# Designing a minibinder against a Bacteroidota thioesterase

The target is a thioesterase from Bacteroidota: MYTAETIIRVRYSETDQMGYVYYGNYGQYYEVSRVEAMRNLGLPYKMVEEKGYIMPVVSMYVKYIKPAFYDDLLTLKTSIKELPNMRIKYDYEIFNEKKLLINYGETVHAFVKINVGKPFPAPEWLLEKLQPFF

The starting binder is: GALPRRIIVRVKFKDEDGNTVEATIELRRDDPDNPFDFEVRVEMSGPAYAIRFGPARIDDTVVLGVQVFDANGNPITDLEVEQEFFN

Modelled complex:
């Protein structure tokens, strides 16, 4: 499987009146992490678009275990555990500085050719980049 | 009172081609005494550019606000929203 890590420092604007990271903001943390995971694979999302594809979200799952607070340093692990076919699934785990799991989830994305506007199979150039990890 | 164990929010909107897209947001909790132990699942009937959900207005842990954005990053304002609560 392919795995990548991203470090996120919680900013004040990301916390709500309860002093916790706003629950809806974890989707943005997942986005940051998967974008960096793809960059480390050699496929920054700008390059994916230049190749004529976008990867819209079709489902998301988030499990909240413990809160995060302003100025926390979070380790986000993103994994791709299976070669994609019609869809790609990202798995996420978030750890605090004590290395405790505080959140996990998944997102599932389609591959859409920009000029066609409908789902397509995973492009060969993506499968080639992922193959060494499988 | 007691927090619902399950909340389902259904949002319907029209895509750029006039097709109806439905997004279903399900919140589930097993422990009503732990506001931090819950899960959220979002499912869409077709690819959408982005869906975001906002802060809870019923309770400190319930997500009620839903925003949907088109490919240009503009909010879609003609949303049909339904909510169901389960104990």
């Amino acid at each position: 499987m392919y795995t990548a890590e991203t470090i996120i420092r919680v900013r004040y604007s990301e916390t709500d009146q309860m002093g916790y990271v706003y629950y809806g903001n974890y989707g943005q943390y997942y986005e940051v992490s998967r974008v960096e995971a793809m960059r480390n694979l050699g496929l920054p999302y700008k390059m994916v678009e230049e190749k004529g594809y976008i990867m819209p979200v079709v489902s998301m799952y988030v499990k909240y275990i413990k809160p995060a607070f302003y100025d926390d340093l979070l380790t986000l692990k993103t994994s791709i555990k299976e070669l994609p076919n019609m869809r790609i699934k990202y798995d996420y785990e978030i750890f605090n500085e004590k290395k405790l799991l505080i959140n996990y989830g998944e997102t599932v994305h389609a591959f859409v050719k920009i000029n066609v506007g409908k789902p397509f199979p995973a492009p060969e150039w993506l499968l080639e980049k992922l193959q060494p990890f499988f | 009172g007691a927090l619902p164990r399950r909340i389902i929010v259904r949002v319907k909107f029209k895509d750029e081609d006039g097709n109806t897209v439905e997004a279903t947001i399900e919140l589930r909790r097993d422990d009503p005494d732990n506001p931090f132990d819950f899960e959220v699942r979002v499912e869409m009937s077709g690819p959408a550019y982005a869906i975001r959900f906002g802060p809870a207005r019923i309770d400190d842990t319930v997500v009620l606000g839903v925003q949907v954005f088109d490919a240009n990053g503009n909010p879609i304002t003609d949303l049909e929203v339904e909510q169901e609560f389960f104990n």

No binder here has been made or tested; all structures and binding effects are computed predictions.

## The binder's third strand and the loop before it

Problem: Binder Glu43 grazes target Val58 and Ser59, while Met44 packs against target Val57 and Val58, pairing backbones with the latter. Is E43H/M44Q a good idea or a bad one for binding?

Solution: A bad idea; predicted binding drops. The mutant cannot be placed reliably. Losing methionine's hydrophobic contact is a plausible cause, though either substitution could contribute.

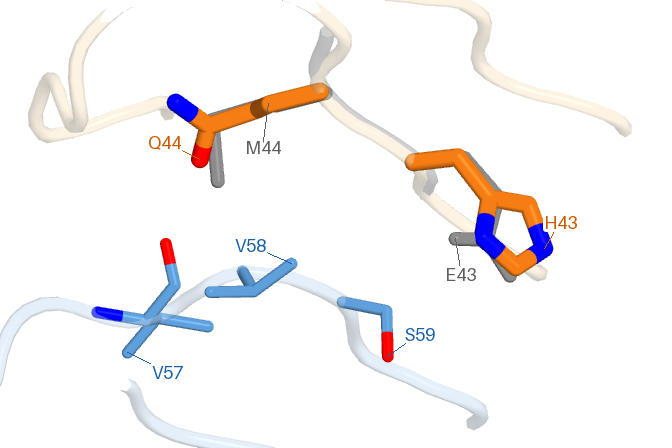
E43H/M44Q near target Val57, Val58 and Ser59, with old side chains gray, new ones orange and target residues blue. Only one of the repeated predictions is pictured each time, with dashes for its possible hydrogen bonds; the discussion ignores those that don't recur across predictions.

Problem: Binder Asp30 has no steady target contact, and Asp37 forms a salt bridge with target Lys63. Would D30K/D37E be a gain or a loss?

Solution: A predicted gain, making this the best design so far. Glu37 keeps the bridge and also packs against Lys63, perhaps through its extra methylene, while Lys30 only brushes that lysine. Binder Ala48 gains a backbone hydrogen bond with target Val57.

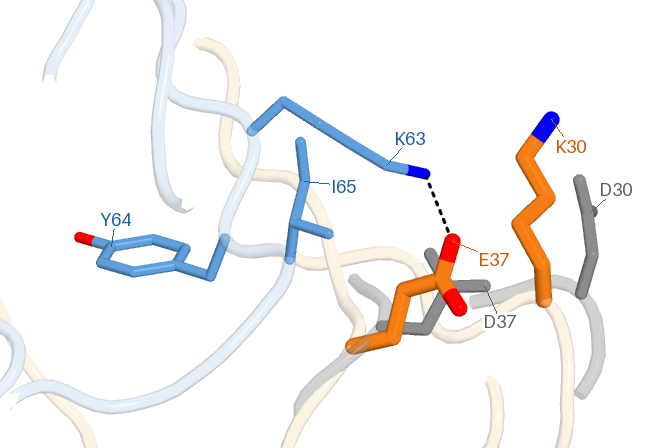
D30K/D37E with target Lys63, Tyr64 and Ile65.

Problem: Binder Glu39 hydrogen-bonds to target Tyr61 and lies against it and Lys63. Arg52 touches target Gln28 and forms a salt bridge with Glu31. Does E39R/R52T push affinity up or down?

Solution: Far down, in the prediction, with no convincing bound arrangement. Arginine beside Lys63 may be repelled, and threonine cannot keep the salt bridge, but the two effects are not separated.

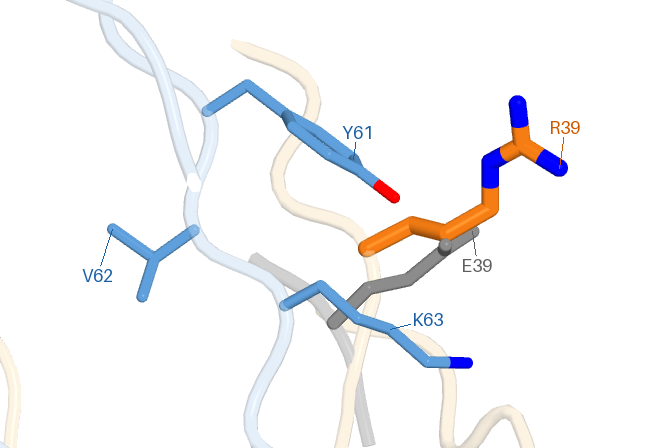
E39R laid onto the earlier pose, beside target Tyr61, Val62 and Lys63.

Problem: Say we engineer E39L/R41L into the binder, replacing two charged residues that rest against target Tyr61. Gain, loss or no real change?

Solution: A large predicted loss, again without a dependable pose. Branched leucines may fit this tyrosine less well than the flexible side chains they replace.

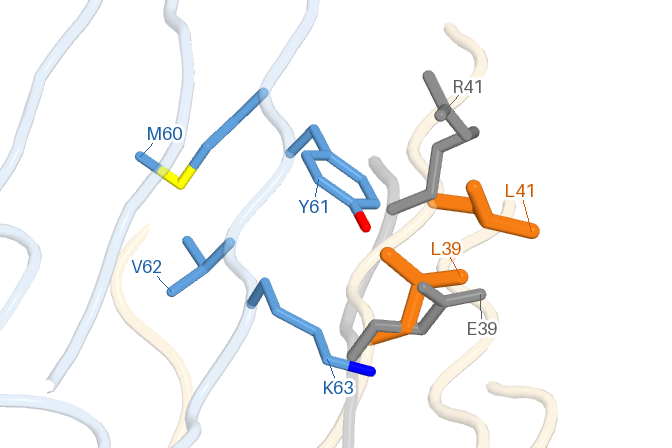
E39L/R41L overlaid on the earlier pose, along target Met60 to Lys63.

## Around the target's Met60 and neighboring tyrosines

Problem: Binder Ala50 skims target Val57, and Phe53 presses on target Met60. Is A50V/F53S affinity-enhancing, affinity-reducing or neutral?

Solution: Affinity-reducing, as modelled. Val50 finds no steady partner and Ser53 hardly reaches Met60, suggesting that serine is too small here. The backbone bond from binder Ala48 to target Val57 also disappears.

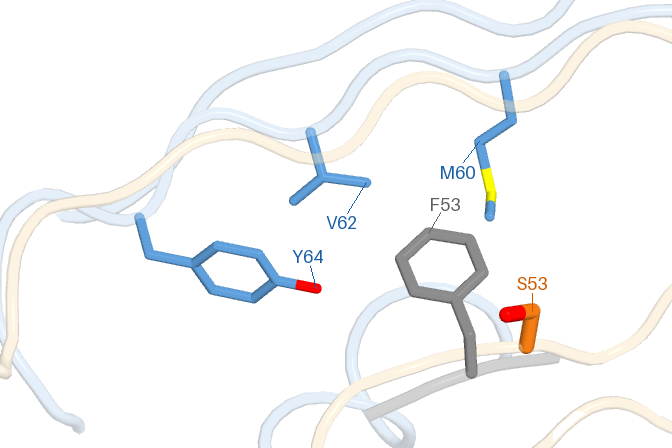
F53S with target Met60, Val62 and Tyr64.

Problem: Binder Phe38 lies against target Tyr23 and Tyr64, pairing backbones with Tyr64 as Ala48 does with target Val57. Is F38L/A48V a good idea or a bad one?

Solution: A good idea; predicted affinity rises, and both substitutions are kept. Leu38 and Val48 preserve those contacts, while binder Phe36 gains packing against both tyrosines and a hydrogen bond from its backbone to Tyr23. The smaller leucine may let this loop settle closer.

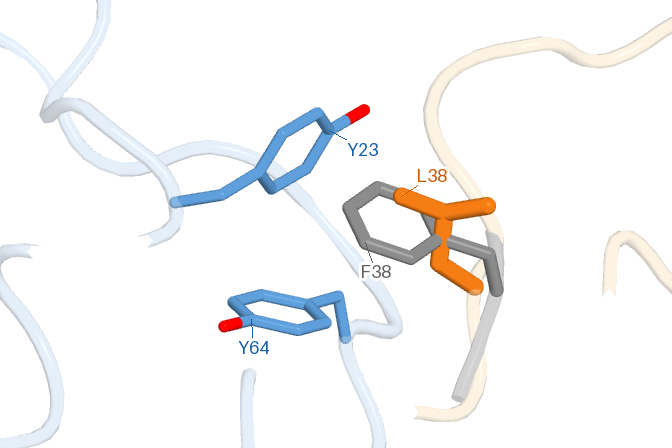
F38L beside target Tyr23 and Tyr64.

Problem: Binder Glu39 contacts target Tyr61 and Lys63, now with a salt bridge as well as its hydrogen bond. Glu43 still grazes target Val58 and Ser59. Would E39A/E43Q be a gain or a loss?

Solution: Neither one, by prediction, so the best design so far stands. Ala39 retains only packing against Tyr61, and Gln43 remains peripheral. The glutamate's polar bonds apparently add little, perhaps just repaying the cost of shedding water.

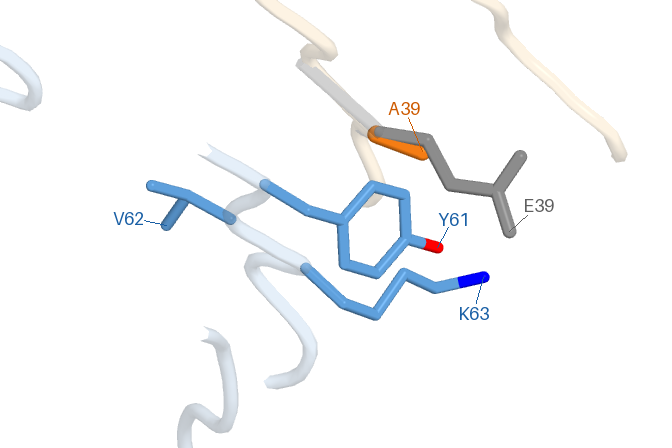
E39A with target Tyr61, Val62 and Lys63.

Problem: Binder Leu38 touches target Tyr23 and Tyr64, Arg52 meets target Gln28 and Glu31, and Phe53 covers target Gly24 and Met60. Does L38M/R52L/F53H move affinity up or down?

Solution: Sharply down, as computed. Met38 loses packing against Tyr64, His53 has no steady contact, and binder Glu37 loses its salt bridge. Leu52 gains a backbone bond with Gly24, but this probably cannot offset the thinner packing.

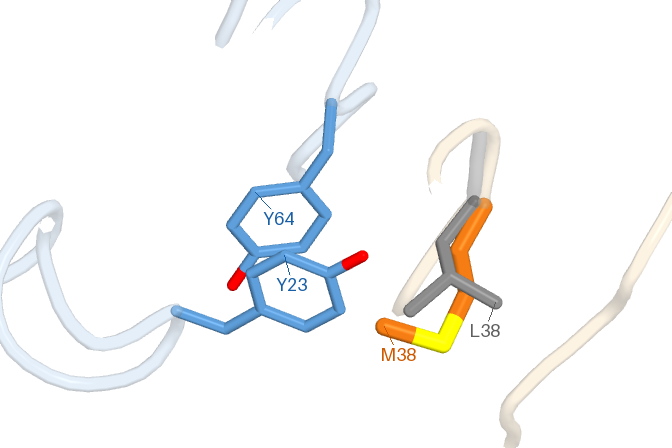
L38M beside target Tyr23 and Tyr64.

Problem: Binder Phe36 nestles among target Tyr20, Tyr23 and Tyr64 through Pro67, while Arg41 lies on target Tyr61. Say we introduce F36W/R41K. Gain, loss or no real change?

Solution: A predicted loss. Trp36 keeps only Tyr20, Tyr23 and Pro67, and Lys41 leaves Tyr61 to graze target Met60. Tryptophan may be too bulky, and lysine lacks the flat guanidinium group that suits aromatic rings.

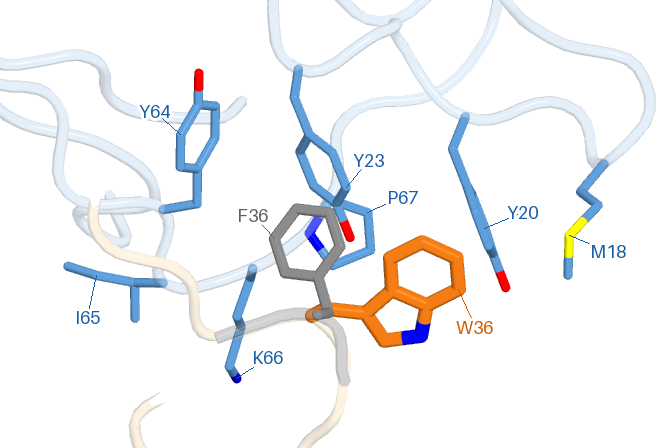
F36W among target Tyr20, Tyr23, Tyr64 and Pro67.

## The binder's fourth strand

Problem: Binder Ile25 has no steady target contact, Gly54 brushes target Gly24, and Ala71 just reaches target Ile54. How would you classify I25V/G54Q/A71L: enhancing, reducing or neutral?

Solution: Affinity-enhancing in the model, and all three carry forward. Gln54 packs against target Tyr22 and hydrogen-bonds to the Gly24 backbone, while Leu71 covers target Ile54 and Pro56. Binder Pro55 shifts from target Tyr22 to Tyr23. Since Val25 makes no steady contact, the two longer side chains are the likelier contributors.

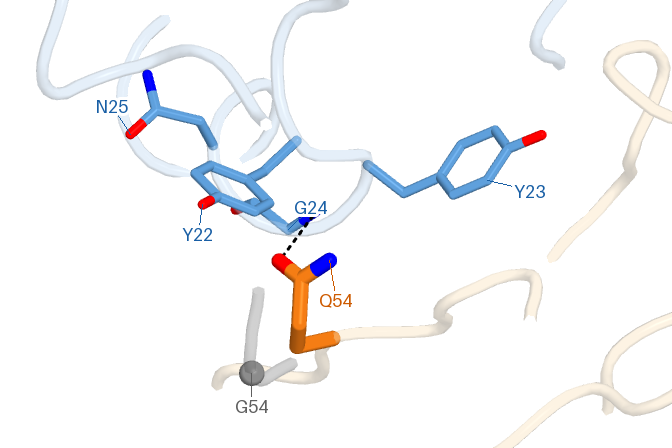
G54Q with target Tyr22, Tyr23, Gly24 and Asn25.

Problem: Binder Arg52 now rests on target Gln28, and Phe53 on target Met60. Is R52N/F53Y a good idea or a bad one?

Solution: A good idea; computed affinity rises, giving a new best design so far. Asn52 has no lasting target contact, while Tyr53 trades Met60 packing for a hydrogen bond to target Tyr64. The added hydroxyl plausibly helps, though removing arginine might too.

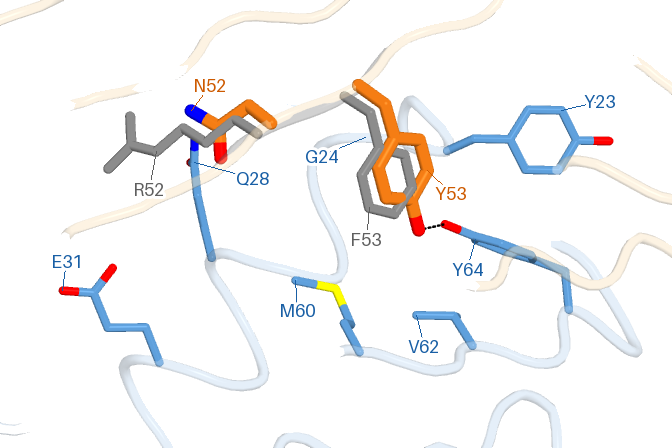
R52N/F53Y with target Gln28, Glu31, Met60 and Tyr64.

## The paired strands

Problem: Binder Glu37 and Glu39 both form salt bridges with target Lys63, and Glu39 hydrogen-bonds to target Tyr61. Would E37D/E39D be a gain or a loss?

Solution: A predicted loss. Asp37 keeps its bridge but loses packing, Asp39 loses its bridge, and binder Phe36 gives up its hydrogen bond to target Tyr23. Charge is unchanged, so shorter reach is a likely explanation.

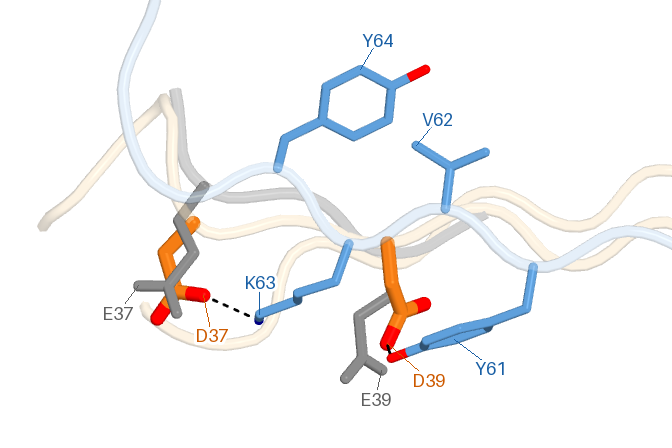
E37D/E39D along target Tyr61 to Tyr64.

Problem: Binder Leu38 sits against target Tyr23 and Tyr64, and Val48 pairs backbones with target Val57. Does L38V/V48F send affinity up or down?

Solution: Steeply down, the model predicts. Val38 keeps its contacts, but Phe48 loses the backbone bond and merely skims target Pro56. Binder Met44 and Leu71 also lose packing, suggesting that the large ring pries this end open.

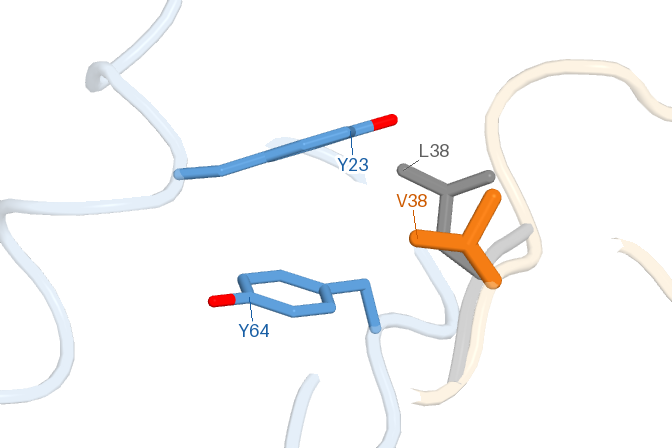
L38V beside target Tyr23 and Tyr64.

Problem: Say we build L38D/R41D, replacing the binder's leucine against target Tyr23 and Tyr64 and its arginine against target Tyr61. Gain, loss or no real change?

Solution: A large computed loss, and no trustworthy complex emerges. Short, charged aspartates are probably poor partners for these aromatic surfaces.

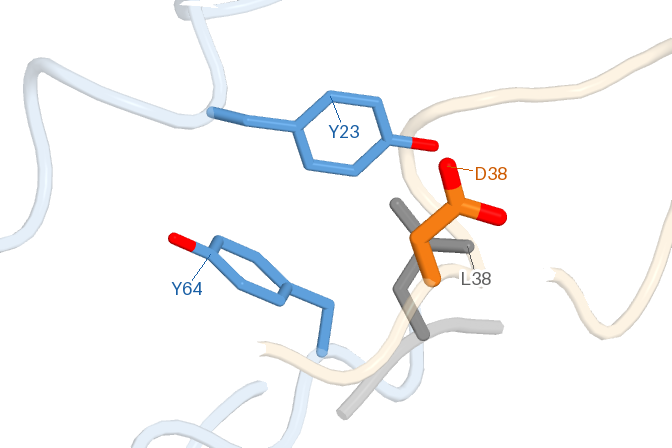
L38D laid onto the earlier pose, near target Tyr23 and Tyr64.

Problem: Binder Glu39 bonds to target Tyr61 and Lys63, whereas Phe85 has no steady target contact. Is E39S/F85Q affinity-enhancing, affinity-reducing or neutral?

Solution: Affinity-enhancing, by prediction, and both substitutions stay. Ser39 touches Tyr61 and Lys63 without the polar bonds, and Gln85 gains no partner. The contacts do not explain the improvement.

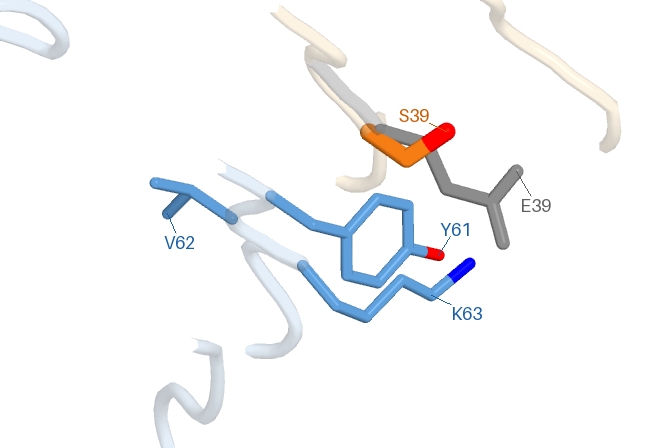
E39S with target Tyr61, Val62 and Lys63.

Problem: Binder Val42 packs against target Met60 and pairs with its backbone, while Glu43 lightly touches target Val58 and Ser59. Is V42N/E43N a good idea or a bad one?

Solution: A bad idea; predicted binding falls greatly, and the binder's placement becomes uncertain. Asparagine tends to suit strands poorly, so two together may disrupt the pairing while removing a hydrophobic contact.

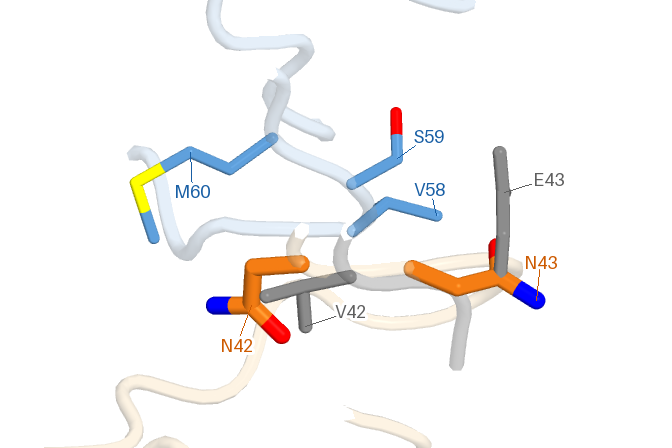
V42N/E43N overlaid on the earlier pose, by target Val58, Ser59 and Met60.

## The binder's loop and the target's Tyr20 to Gly24

Problem: Binder Phe36 touches target Tyr20, Tyr23 and Tyr64 through Pro67, Val42 meets target Met60, and Tyr53 hydrogen-bonds to target Tyr64. Would F36K/V42I/Y53F be a gain or a loss?

Solution: A modelled loss. Lys36 contacts only Tyr20, Ile42 behaves like valine, and Phe53 rests on target Tyr23 and Gly24 without the hydrogen bond. The missing ring at 36 and hydroxyl at 53 are the likely costs.

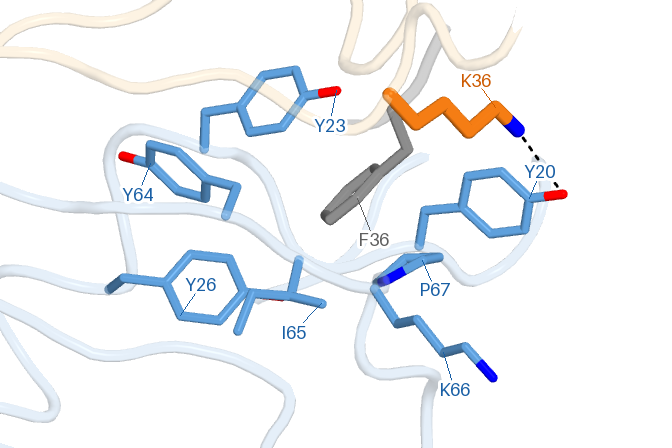
F36K among target Tyr20, Tyr23, Tyr64 and Pro67.

Problem: Binder Tyr53 bonds to target Tyr64, and Gln54 bonds to target Gly24 while touching Tyr22. Does Y53L/Q54L push affinity up or down?

Solution: Down, as predicted by the model. Leu53 only grazes target Gly24 and Met60, and Leu54 has no steady contact. Leucine's side chain cannot supply either hydrogen bond, which probably accounts for the decline.

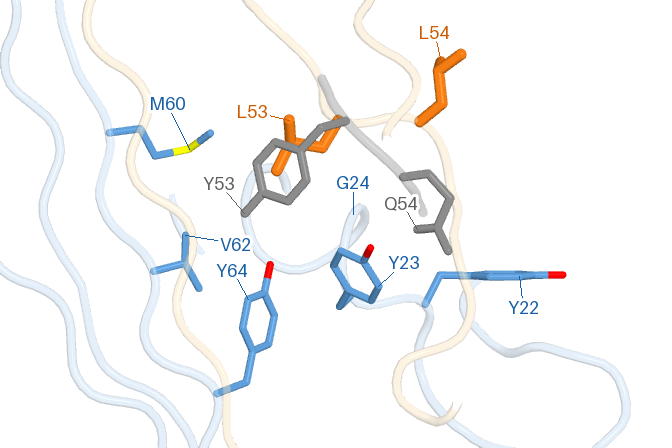
Y53L/Q54L with target Tyr22, Gly24, Met60 and Tyr64.

Problem: Binder Glu37 forms a salt bridge with target Lys63, and Arg41 leans on target Tyr61. Say we make E37V/R41E. Gain, loss or no real change?

Solution: A large predicted loss, with no reliable docking. Valine cannot form the bridge, and glutamate may be a poor replacement for arginine against the ring.

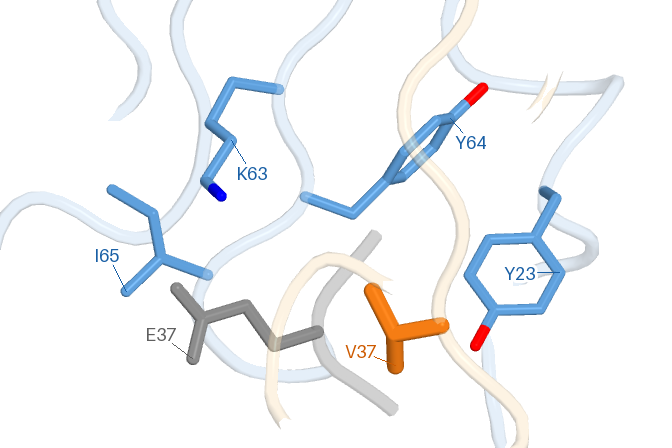
E37V laid onto the earlier pose, near target Tyr23, Lys63 and Tyr64.

## The whole interface

The best design overall is the E39S/F85Q mutant, which in full carries I25V/D30K/D37E/F38L/E39S/A48V/R52N/F53Y/G54Q/A71L/F85Q. Its interface is modelled confidently, and it is predicted to bind far better than the start.

Its sequence is: GALPRRIIVRVKFKDEDGNTVEATVELRRKDPDNPFELSVRVEMSGPVYAINYQPARIDDTVVLGVQVFDLNGNPITDLEVEQEQFN

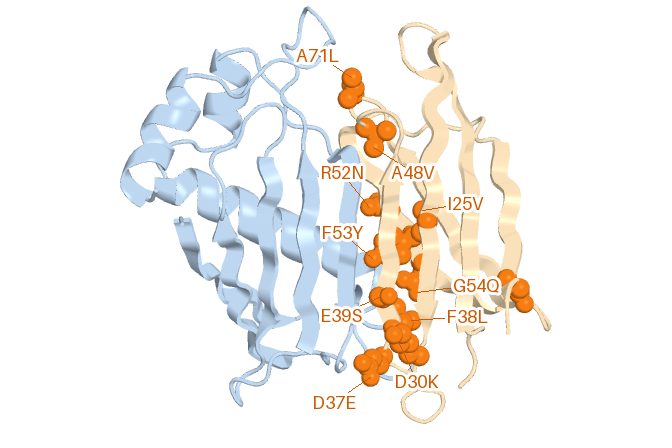
The final complex, with the target pale blue, the binder pale orange and side chains that differ from the start as orange spheres.

The predictions favor a binder that pairs with the target's strand, joining the backbones of binder positions 38, 40, 42, 44 and 48 to target Tyr64, Val62, Met60, Val58 and Val57, respectively. Moderately sized hydrophobic side chains suit these positions: leucine at 38, methionine at 44 and valine at the others.

Around that pairing, they favor phenylalanine at binder position 36 among the target's tyrosines, glutamate at 37 for target Lys63, and arginine at 41 for target Tyr61, while position 39 can be small. Binder Tyr53 and Gln54 supply hydrogen bonds, and Leu71 adds hydrophobic packing.

They disfavor replacing binder Phe36 or Arg41, putting polar residues at 38, 42 or 44, adding a bulky ring at 48, and shrinking position 53. Every mutant combines substitutions, so each of these single-position preferences remains an inference.